The starting design is a 92-residue helical minibinder set against a CarD-like/TRCF RNAP-interacting domain-containing protein.

Target sequence: MTKSAVPRRHLPSSPFKAPVEPPLRQFSVGDRVSHDEHGLGRVVGIEEGIAVLVDFGSVQKRILSPYTKMSAL

Starting binder sequence: SEEARIKLAKRRLLAALEQYEEEGDEDAYDSAAQNVGIVFGYKWSGIIRSIEESPLSDKDKKEHVRIVKEAEEKGDEELLLKALLEFLREIQ

This is the structural model for those sequences.
């Protein structure tokens, strides 16, 4: 009788999260933003309903909805 | 509408899964996890039904169902996310 190896991503839970309705966040091209991990940036593109493209200077990143780590300045 | 909401969630899920595969970032993982529930009705059987109702060949359906059931049995979230990305790419 042997047990499987312990999974890295901690398995018995469902992959399903109950939806939490975050505050509606909307961005426009030109907005200045702050991202918890990437710092200060400027919105350079919008994928409507999907993502925001942000120029952080050193890197350009696609930030996905619902933008929980990012806010407008 | 509910139909439009689910359609948007599918687009968000695919985008998140692709970005997670490429970059491994936490925002992409969290986005994928949130949208999986919306897309599949918060049930493993919803994932299975979506695969079975898809336009894929019977062979491809069986393979995707087998992998999803393995992920459920083992509780392997990484395997599930990879299987969903492959499935969604094939029906998109």
């Amino acid at each position: 009788m042997t047990k499987s190896a312990v999974p890295r991503r901690h398995l018995p839970s469902s992959p399903f999260k109950a939806p939490v309705e975050p505050p509606l966040r909307q961005f426009s091209v030109g907005d200045r933003v702050s991202h918890d991990e990437h710092g200060l940036g400027r919105v350079v593109g919008i994928e409507e309903g999907i993502a925001v493209l942000v120029d952080f200077g050193s890197v350009q990143k696609r930030i996905l909805s619902p933008y929980t780590k990012m806010s407008a300045l | 509408s509910e139909e439009a909401r689910i359609k948007l969630a599918k687009r968000r899920l695919l985008a998140a899964l692709e970005q997670y595969e490429e970059e491994g970032d936490e925002d992409a993982y969290d986005s994928a996890a949130q949208n999986v529930g919306i897309v599949f009705g918060y049930k493993w059987s919803g994932i299975i039904r979506s695969i079975e109702e898809s336009p894929l060949s019977d062979k491809d359906k069986k393979e995707h169902v087998r992998i999803v059931k393995e992920a459920e049995e083992k509780g392997d979230e990484e395997l599930l996310l990879k299987a969903l990305l492959e499935f969604l790419r094939e029906i998109q």

Binder helices 1 and 2 lie against the target's strands and neighbouring loops. From helix 1, R12 and Q19 hydrogen-bond to the backbone of target G49 and R62. From helix 2, the acidic E26, D27 and D30 pair with target lysines. Binder V36, W44, I47 and L80 gather around P15 and F16 in a target loop.

All structures and effects described here come from computation, not experiment. Each mutant is made from, and compared with, the template, meaning the best design so far. Mutations are always in the binder, and target residues are labelled as such.

## Mutant 1: E23→Q

If you make E23→Q in this binder, predicted binding stays about the same. On helix 1, E23 forms a salt bridge with target K61, whereas neutral glutamine finds no lasting partner. Q19 meanwhile gains a hydrogen bond to target R62, so the bridge may be either dispensable or compensated for. The starting design remains the template.

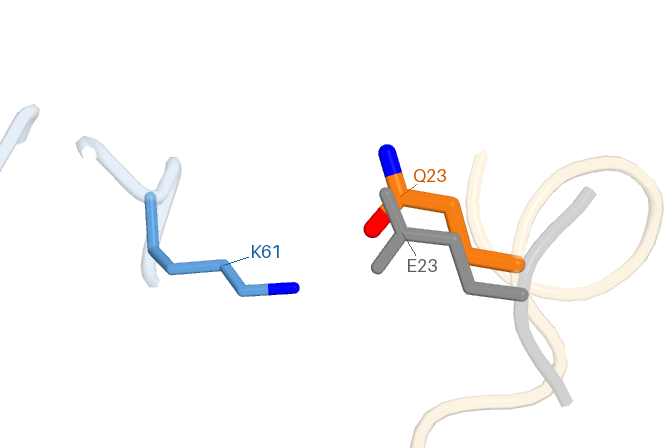
E23→Q beside target K61, with the old side chain gray, the new one orange and the target's residues blue. Here and below, any dashes link polar atoms that lie close in one sampled model; some don't hold up in repeat predictions, and the text doesn't count them.

## Mutant 2: L8→Y, Y29→R, E78→F

Together, L8→Y, Y29→R and E78→F render the binder less sticky in the model. L8 on helix 1 only grazes target G49 and I50, while Y29 on helix 2 and E78 on helix 5 have no stable target partners. The mutant cannot be placed reliably, and the contacts do not explain the loss.

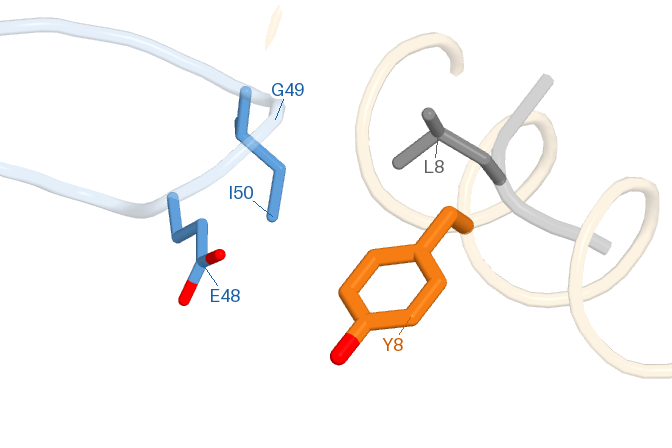
L8→Y near target E48, G49 and I50.

## Mutant 3: R11→I, E23→S

Once R11→I and E23→S are in the sequence, expected affinity is lower. In the template, these helix 1 residues lean on target I50 and pair with target K61, respectively. The mutant's placement is uncertain. Because position 23 tolerates glutamine, suspicion falls on losing the long R11 side chain, although serine may carry its own cost.

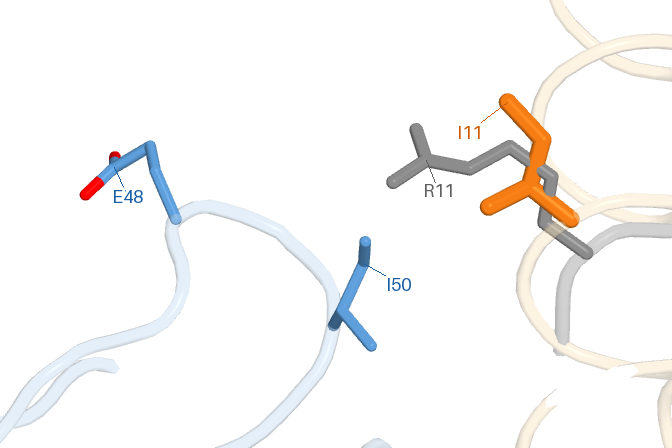
R11→I near target E48 and I50.

## Mutant 4: I47→E

The I47→E variant loses predicted affinity. I47 on helix 3 rests against target F16, and with glutamate there, no dependable binding arrangement emerges. A likely reason is the cost of stripping water from a carboxylate beside a nonpolar ring.

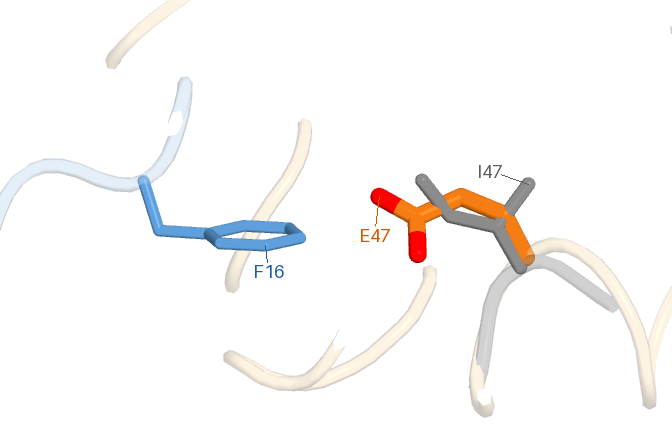
I47→E beside target F16, with the mutant overlaid on the template's pose.

## Mutant 5: Q19→D

When Q19→D is applied, binding is expected to weaken. Q19 on helix 1 hydrogen-bonds to the backbone of target R62 and lies against target L64, while the mutant has no well-defined fit. Aspartate is shorter, charged and lacks the amide hydrogen-bond donor, so it probably cannot fill both roles.

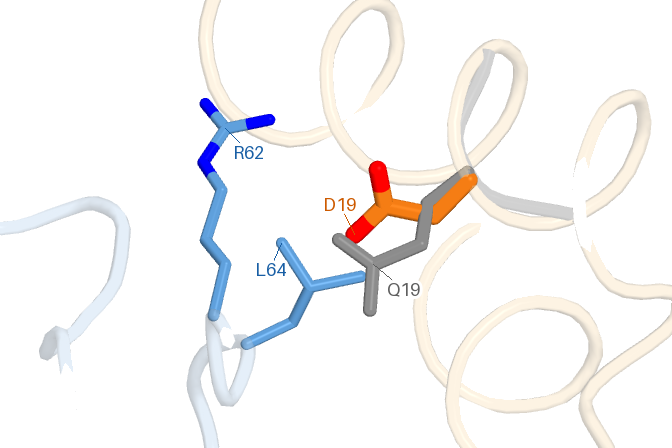
Q19→D beside target R62 and L64.

## Mutant 6: R12→Y, L80→S

For R12→Y with L80→S, the predicted outcome is a large loss of affinity. R12 bonds to the backbone of target G49, and L80 on helix 5 covers target P15. The mutant's position is unresolved. Tyrosine lacks arginine's flexible reach and serine offers little nonpolar surface, so either could be responsible.

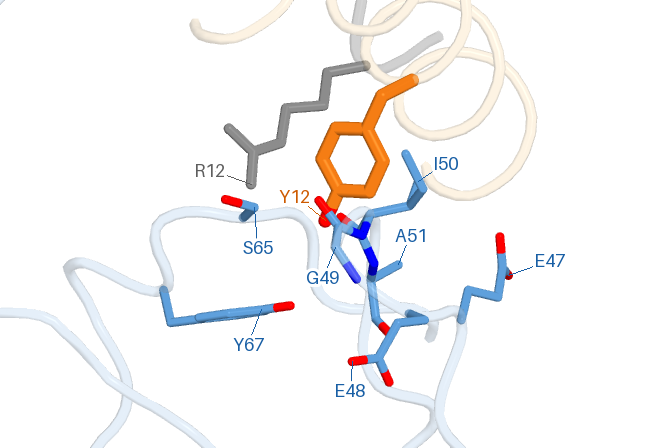
R12→Y near target G49, I50 and S65, with the mutant overlaid on the template's pose.

## Mutant 7: W44→L

If you make W44→L, modelled binding goes down. W44 on helix 3 spans target P15 and F16, and the leucine version finds no convincing placement. Since leucine is also hydrophobic, this loop seems to need the breadth or aromatic character of the indole.

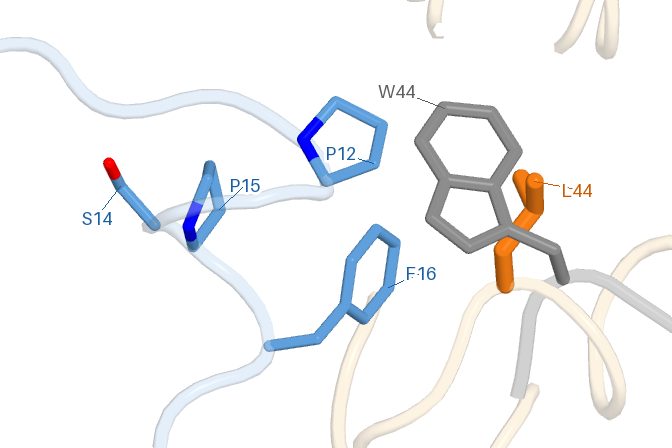
W44→L beside target P12, S14, P15 and F16.

## Mutant 8: G24→R, E26→D

G24→R and E26→D are predicted to render the binder stickier. Loop position 24 has no stable target contact before or after. On helix 2, D26 keeps both the salt bridge to target K69 and the like-charge proximity to target E37. Q19 adds a hydrogen bond to target R62, but the mutated residues' own contacts do not explain the gain. This mutant becomes the template.

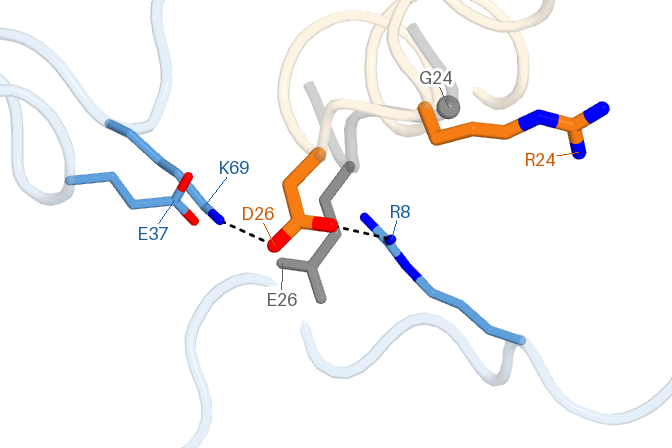
E26→D and G24→R with target R8, E37 and K69.

## Mutant 9: R11→K, S31→D, Q34→M

Once R11→K, S31→D and Q34→M are in place, computed affinity is much lower. In the template, R11 meets target I50 and Q34 meets target P22, while S31 on helix 2 sits against target L64 and bonds to the backbone of target S65. The mutant yields no trustworthy complex. A charge at that close-fitting serine site is a plausible cause, though it is not tested alone.

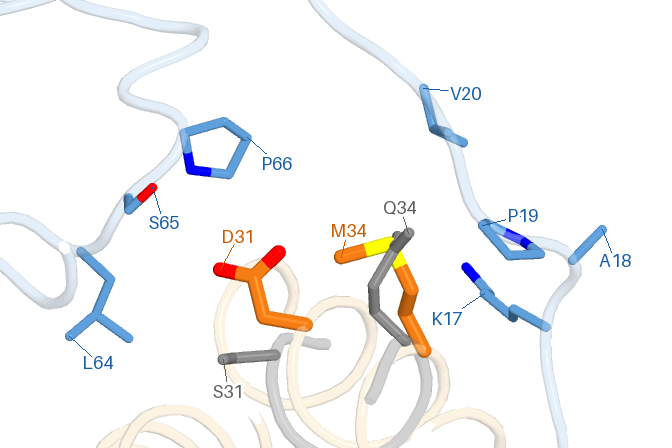
Q34→M and S31→D near target V20, L64, S65 and P66.

## Mutant 10: Q34→Y

The Q34→Y variant gains predicted affinity. On helix 2, glutamine reaches target P22, whereas tyrosine lies against both target P22 and P66. Aromatic faces pair well with proline rings, which probably accounts for the gain. Elsewhere, D30 picks up a salt bridge to target K69 and Y42 leaves target P19. Y34 joins the template.

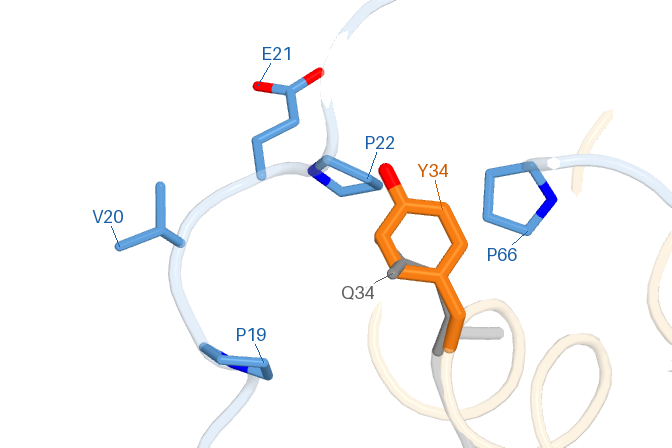
Q34→Y near target E21, P22 and P66.

## Mutant 11: K43→I, I47→F, E77→N

When K43→I, I47→F and E77→N are applied, modelled binding weakens. The binder shifts, and Y42, W44 and the new F47 no longer pack against target F16. Loop residue 43 moves from grazing target F16 to grazing target S14, and residue 77 on helix 5 loses its faint contact with target R9 through P12. The bulkier F47 may disrupt the cluster around target F16, but its effect is not isolated.

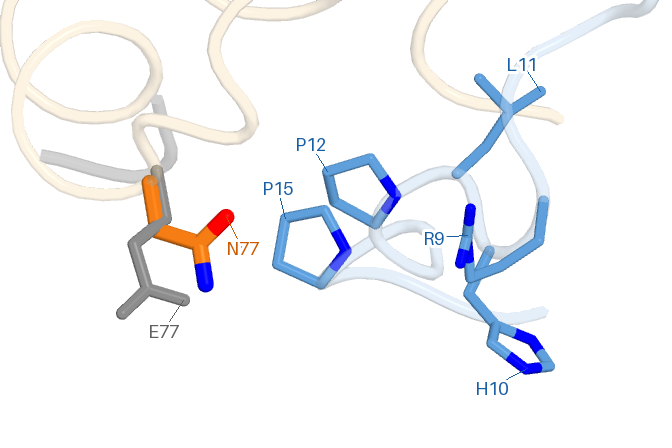
E77→N near target R9, H10, L11 and P12.

## Mutant 12: Y20→D, Y34→I, K43→H

For Y20→D, Y34→I and K43→H, the prediction is a large drop in affinity. I34 keeps target P66 but gives up target P22, while H43 skims target F16 as lysine does. Position 20 on helix 1 has no steady partner in either form, yet its neighbour Q19 loses its hydrogen bonds to target R62. Both the lost packing and the lost bonds may contribute.

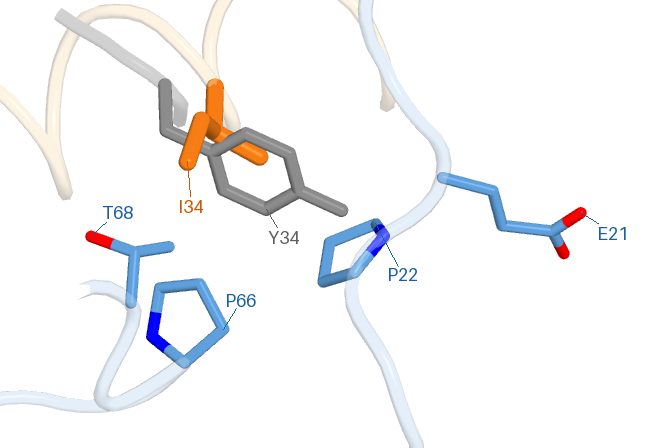
Y34→I near target E21, P22, P66 and T68.

## Mutant 13: Y34→N, W44→F

If you make Y34→N and W44→F, predicted binding goes down. N34 only brushes target V20 and P66, and F44 rests on target L11 instead of target P15 and F16. Y42 also trades target F16 for target P19, and R12 stops packing against target S65. Both replacements are smaller, and they probably cover the target's rings less well.

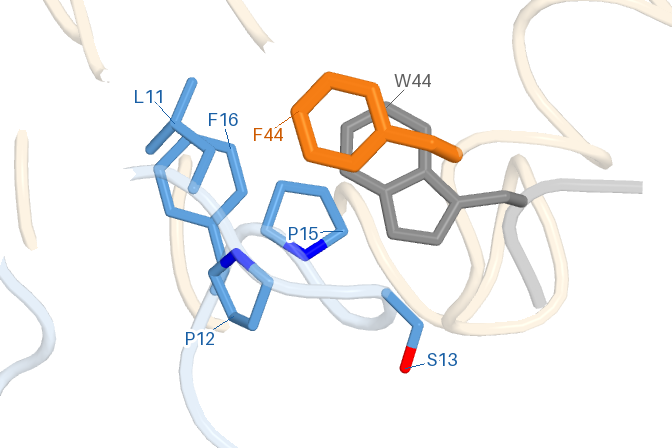
W44→F near target L11, P15 and F16.

## Mutant 14: D27→N

D27→N leaves the modelled binder about as sticky as before. On helix 2, the hydrogen bond to target H35 gives way to packing against target I63 and L64 and a bond to the latter's backbone. The binder shifts, and D26 loses its salt bridge to target K69. Gains and losses appear to cancel, and the template keeps D27.

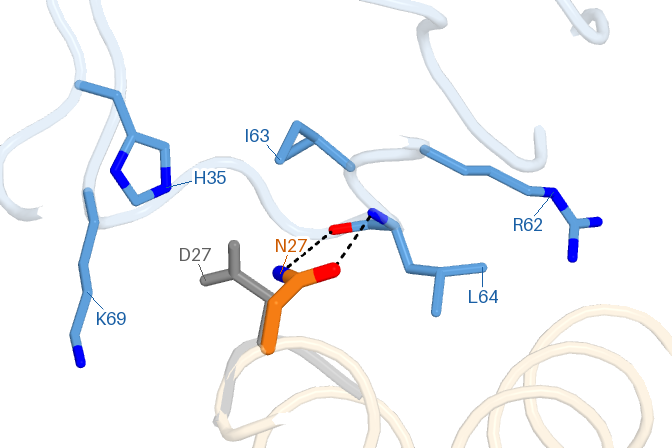
D27→N near target H35, I63, L64 and K69.

## Mutant 15: A32→I, A33→R, K43→S

Once A32→I, A33→R and K43→S are in the sequence, expected affinity is higher. On helix 2, A33 hardly reaches target P15, but the long R33 hydrogen-bonds to the backbone of target K17. Residue 32 still has no stable target contact, and S43 only skims target S14 and P15.

Nearby, D27 adds packing against target I63 and D30 bonds to target T68. D26 exchanges its salt bridge with target K69 for packing, and S31 comes off target L64. The R33 bond is an appealing explanation, but credit belongs to the group, and all three mutations enter the template.

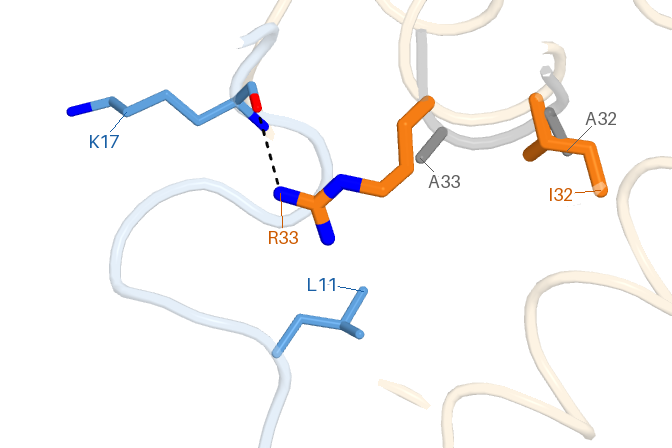
A33→R and A32→I with target L11 and K17.

## Mutant 16: L8→Y, D26→K

The variant with L8→Y and D26→K suffers a large loss of predicted affinity. This is despite K26 turning the like-charge approach to target E37 into a salt bridge. Y8 grazes target E48 and I50, while R11 loses target I50 and R12 settles against target G49 and I50. K26 may be repelled by target K69, which it still touches, or Y8, also present in mutant 2, may unsettle helix 1.

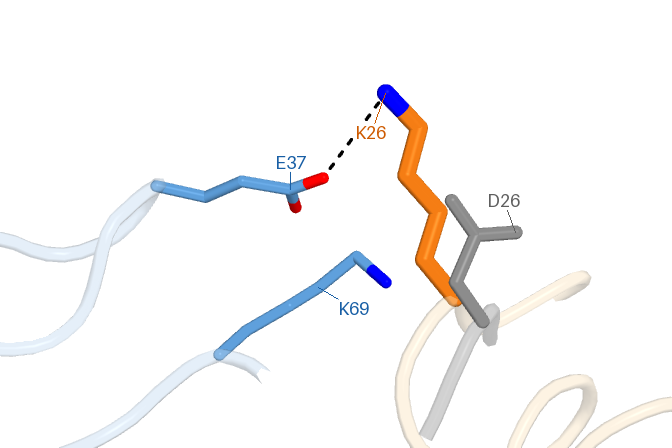
D26→K beside target E37 and K69.

## Mutant 17: D27→Y, Y34→V

When D27→Y and Y34→V are applied, binding is expected to weaken sharply. In the template, D27 engages target H35 and I63, and Y34 spans target P22 and P66. No reliable arrangement is found for the mutant. Tyrosine may be too large for the first site, and valine too small for the second.

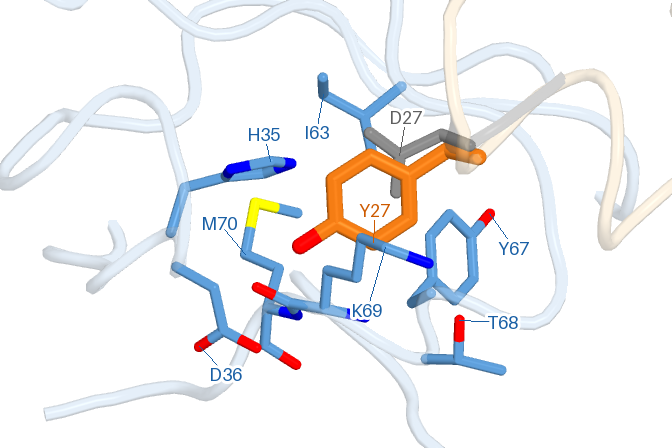
D27→Y near target H35, I63 and K69, with the mutant overlaid on the template's pose.

## Mutant 18: L80→V

For L80→V, the predicted outcome is essentially no change in affinity. In this template, L80 on helix 5 rests against target F16, which the shorter valine scarcely reaches. V36, Y42 and I47 presumably cover the ring well enough. The template keeps leucine.

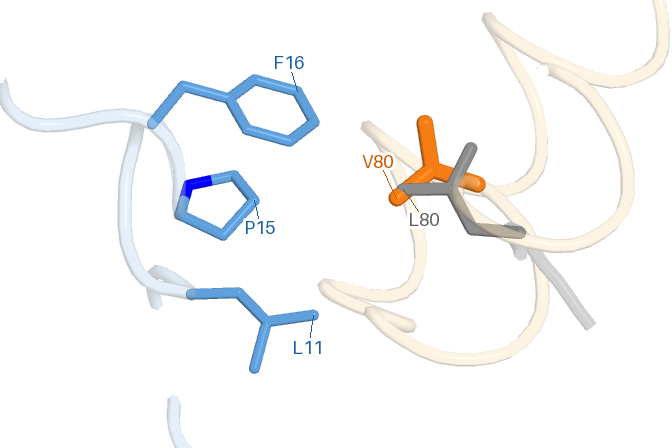
L80→V near target L11, P15 and F16.

## Mutant 19: R12→Y, D30→E, W44→F

If you make R12→Y, D30→E and W44→F, computed binding falls steeply. In the template, R12 bonds to the backbone of target G49, D30 engages target T68 and K69, and W44 covers target L11 and P15. The mutant cannot be positioned with confidence. R12→Y and W44→F each appear in an earlier unfavourable combination, so the longer acid at position 30 need not be at fault.

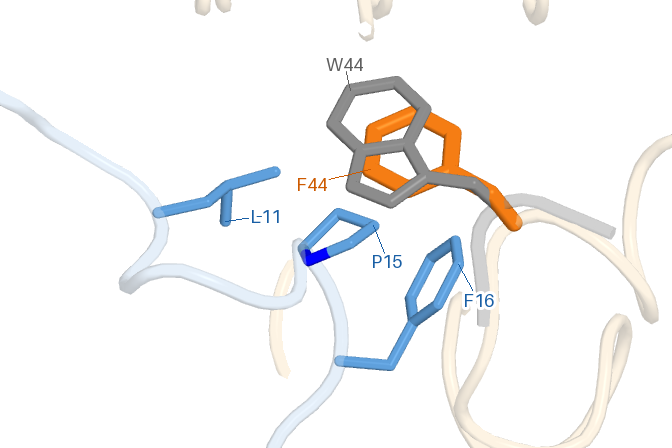
W44→F beside target L11, P15 and F16.

## The resulting design

Mutant 15 is the best design overall, with a confidently modelled interface and far better predicted binding than the start. It carries G24→R, E26→D, A32→I, A33→R, Q34→Y and K43→S.

Final binder sequence: SEEARIKLAKRRLLAALEQYEEERDDDAYDSIRYNVGIVFGYSWSGIIRSIEESPLSDKDKKEHVRIVKEAEEKGDEELLLKALLEFLREIQ

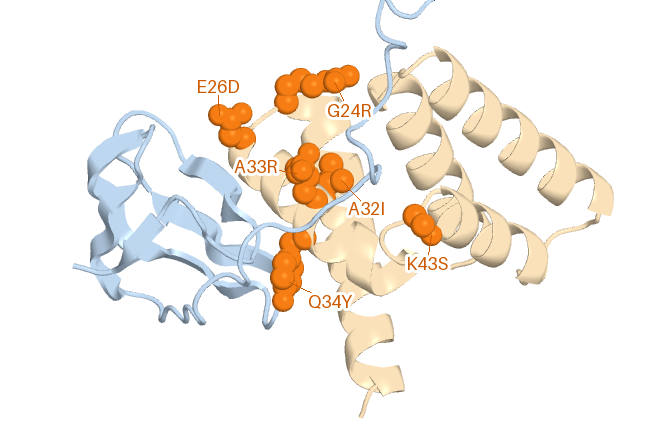
The whole final complex, with the target pale blue, the binder pale orange and side chains that differ from the start as orange spheres.

## What this target wants

The predictions favour broad nonpolar surfaces against the target's loops. Single mutations support tyrosine at binder position 34 across target P22 and P66, tryptophan at 44 beside target P15, and isoleucine at 47 against target F16. V36, Y42 and L80 complete that last cluster, and position 80 also tolerates valine.

They also favour polar side chains that reach the target's backbone. Q19 at target R62 is the best supported, while R12, S31 and R33, at target G49, S65 and K17, are tested only in combinations. Near target H35, T68 and K69, the preferred design has aspartates at 26, 27 and 30. Individual salt bridges are a poor guide, however, and neutral amides do about as well at positions 23 and 27.

The predictions argue against acids at 19 or 47 and a smaller side chain at 44. With less certainty, because other mutations accompany them, they also disfavour replacing R11, R12 or S31, shrinking Y34, and introducing tyrosine at 8 or 27, lysine at 26 or phenylalanine at 47.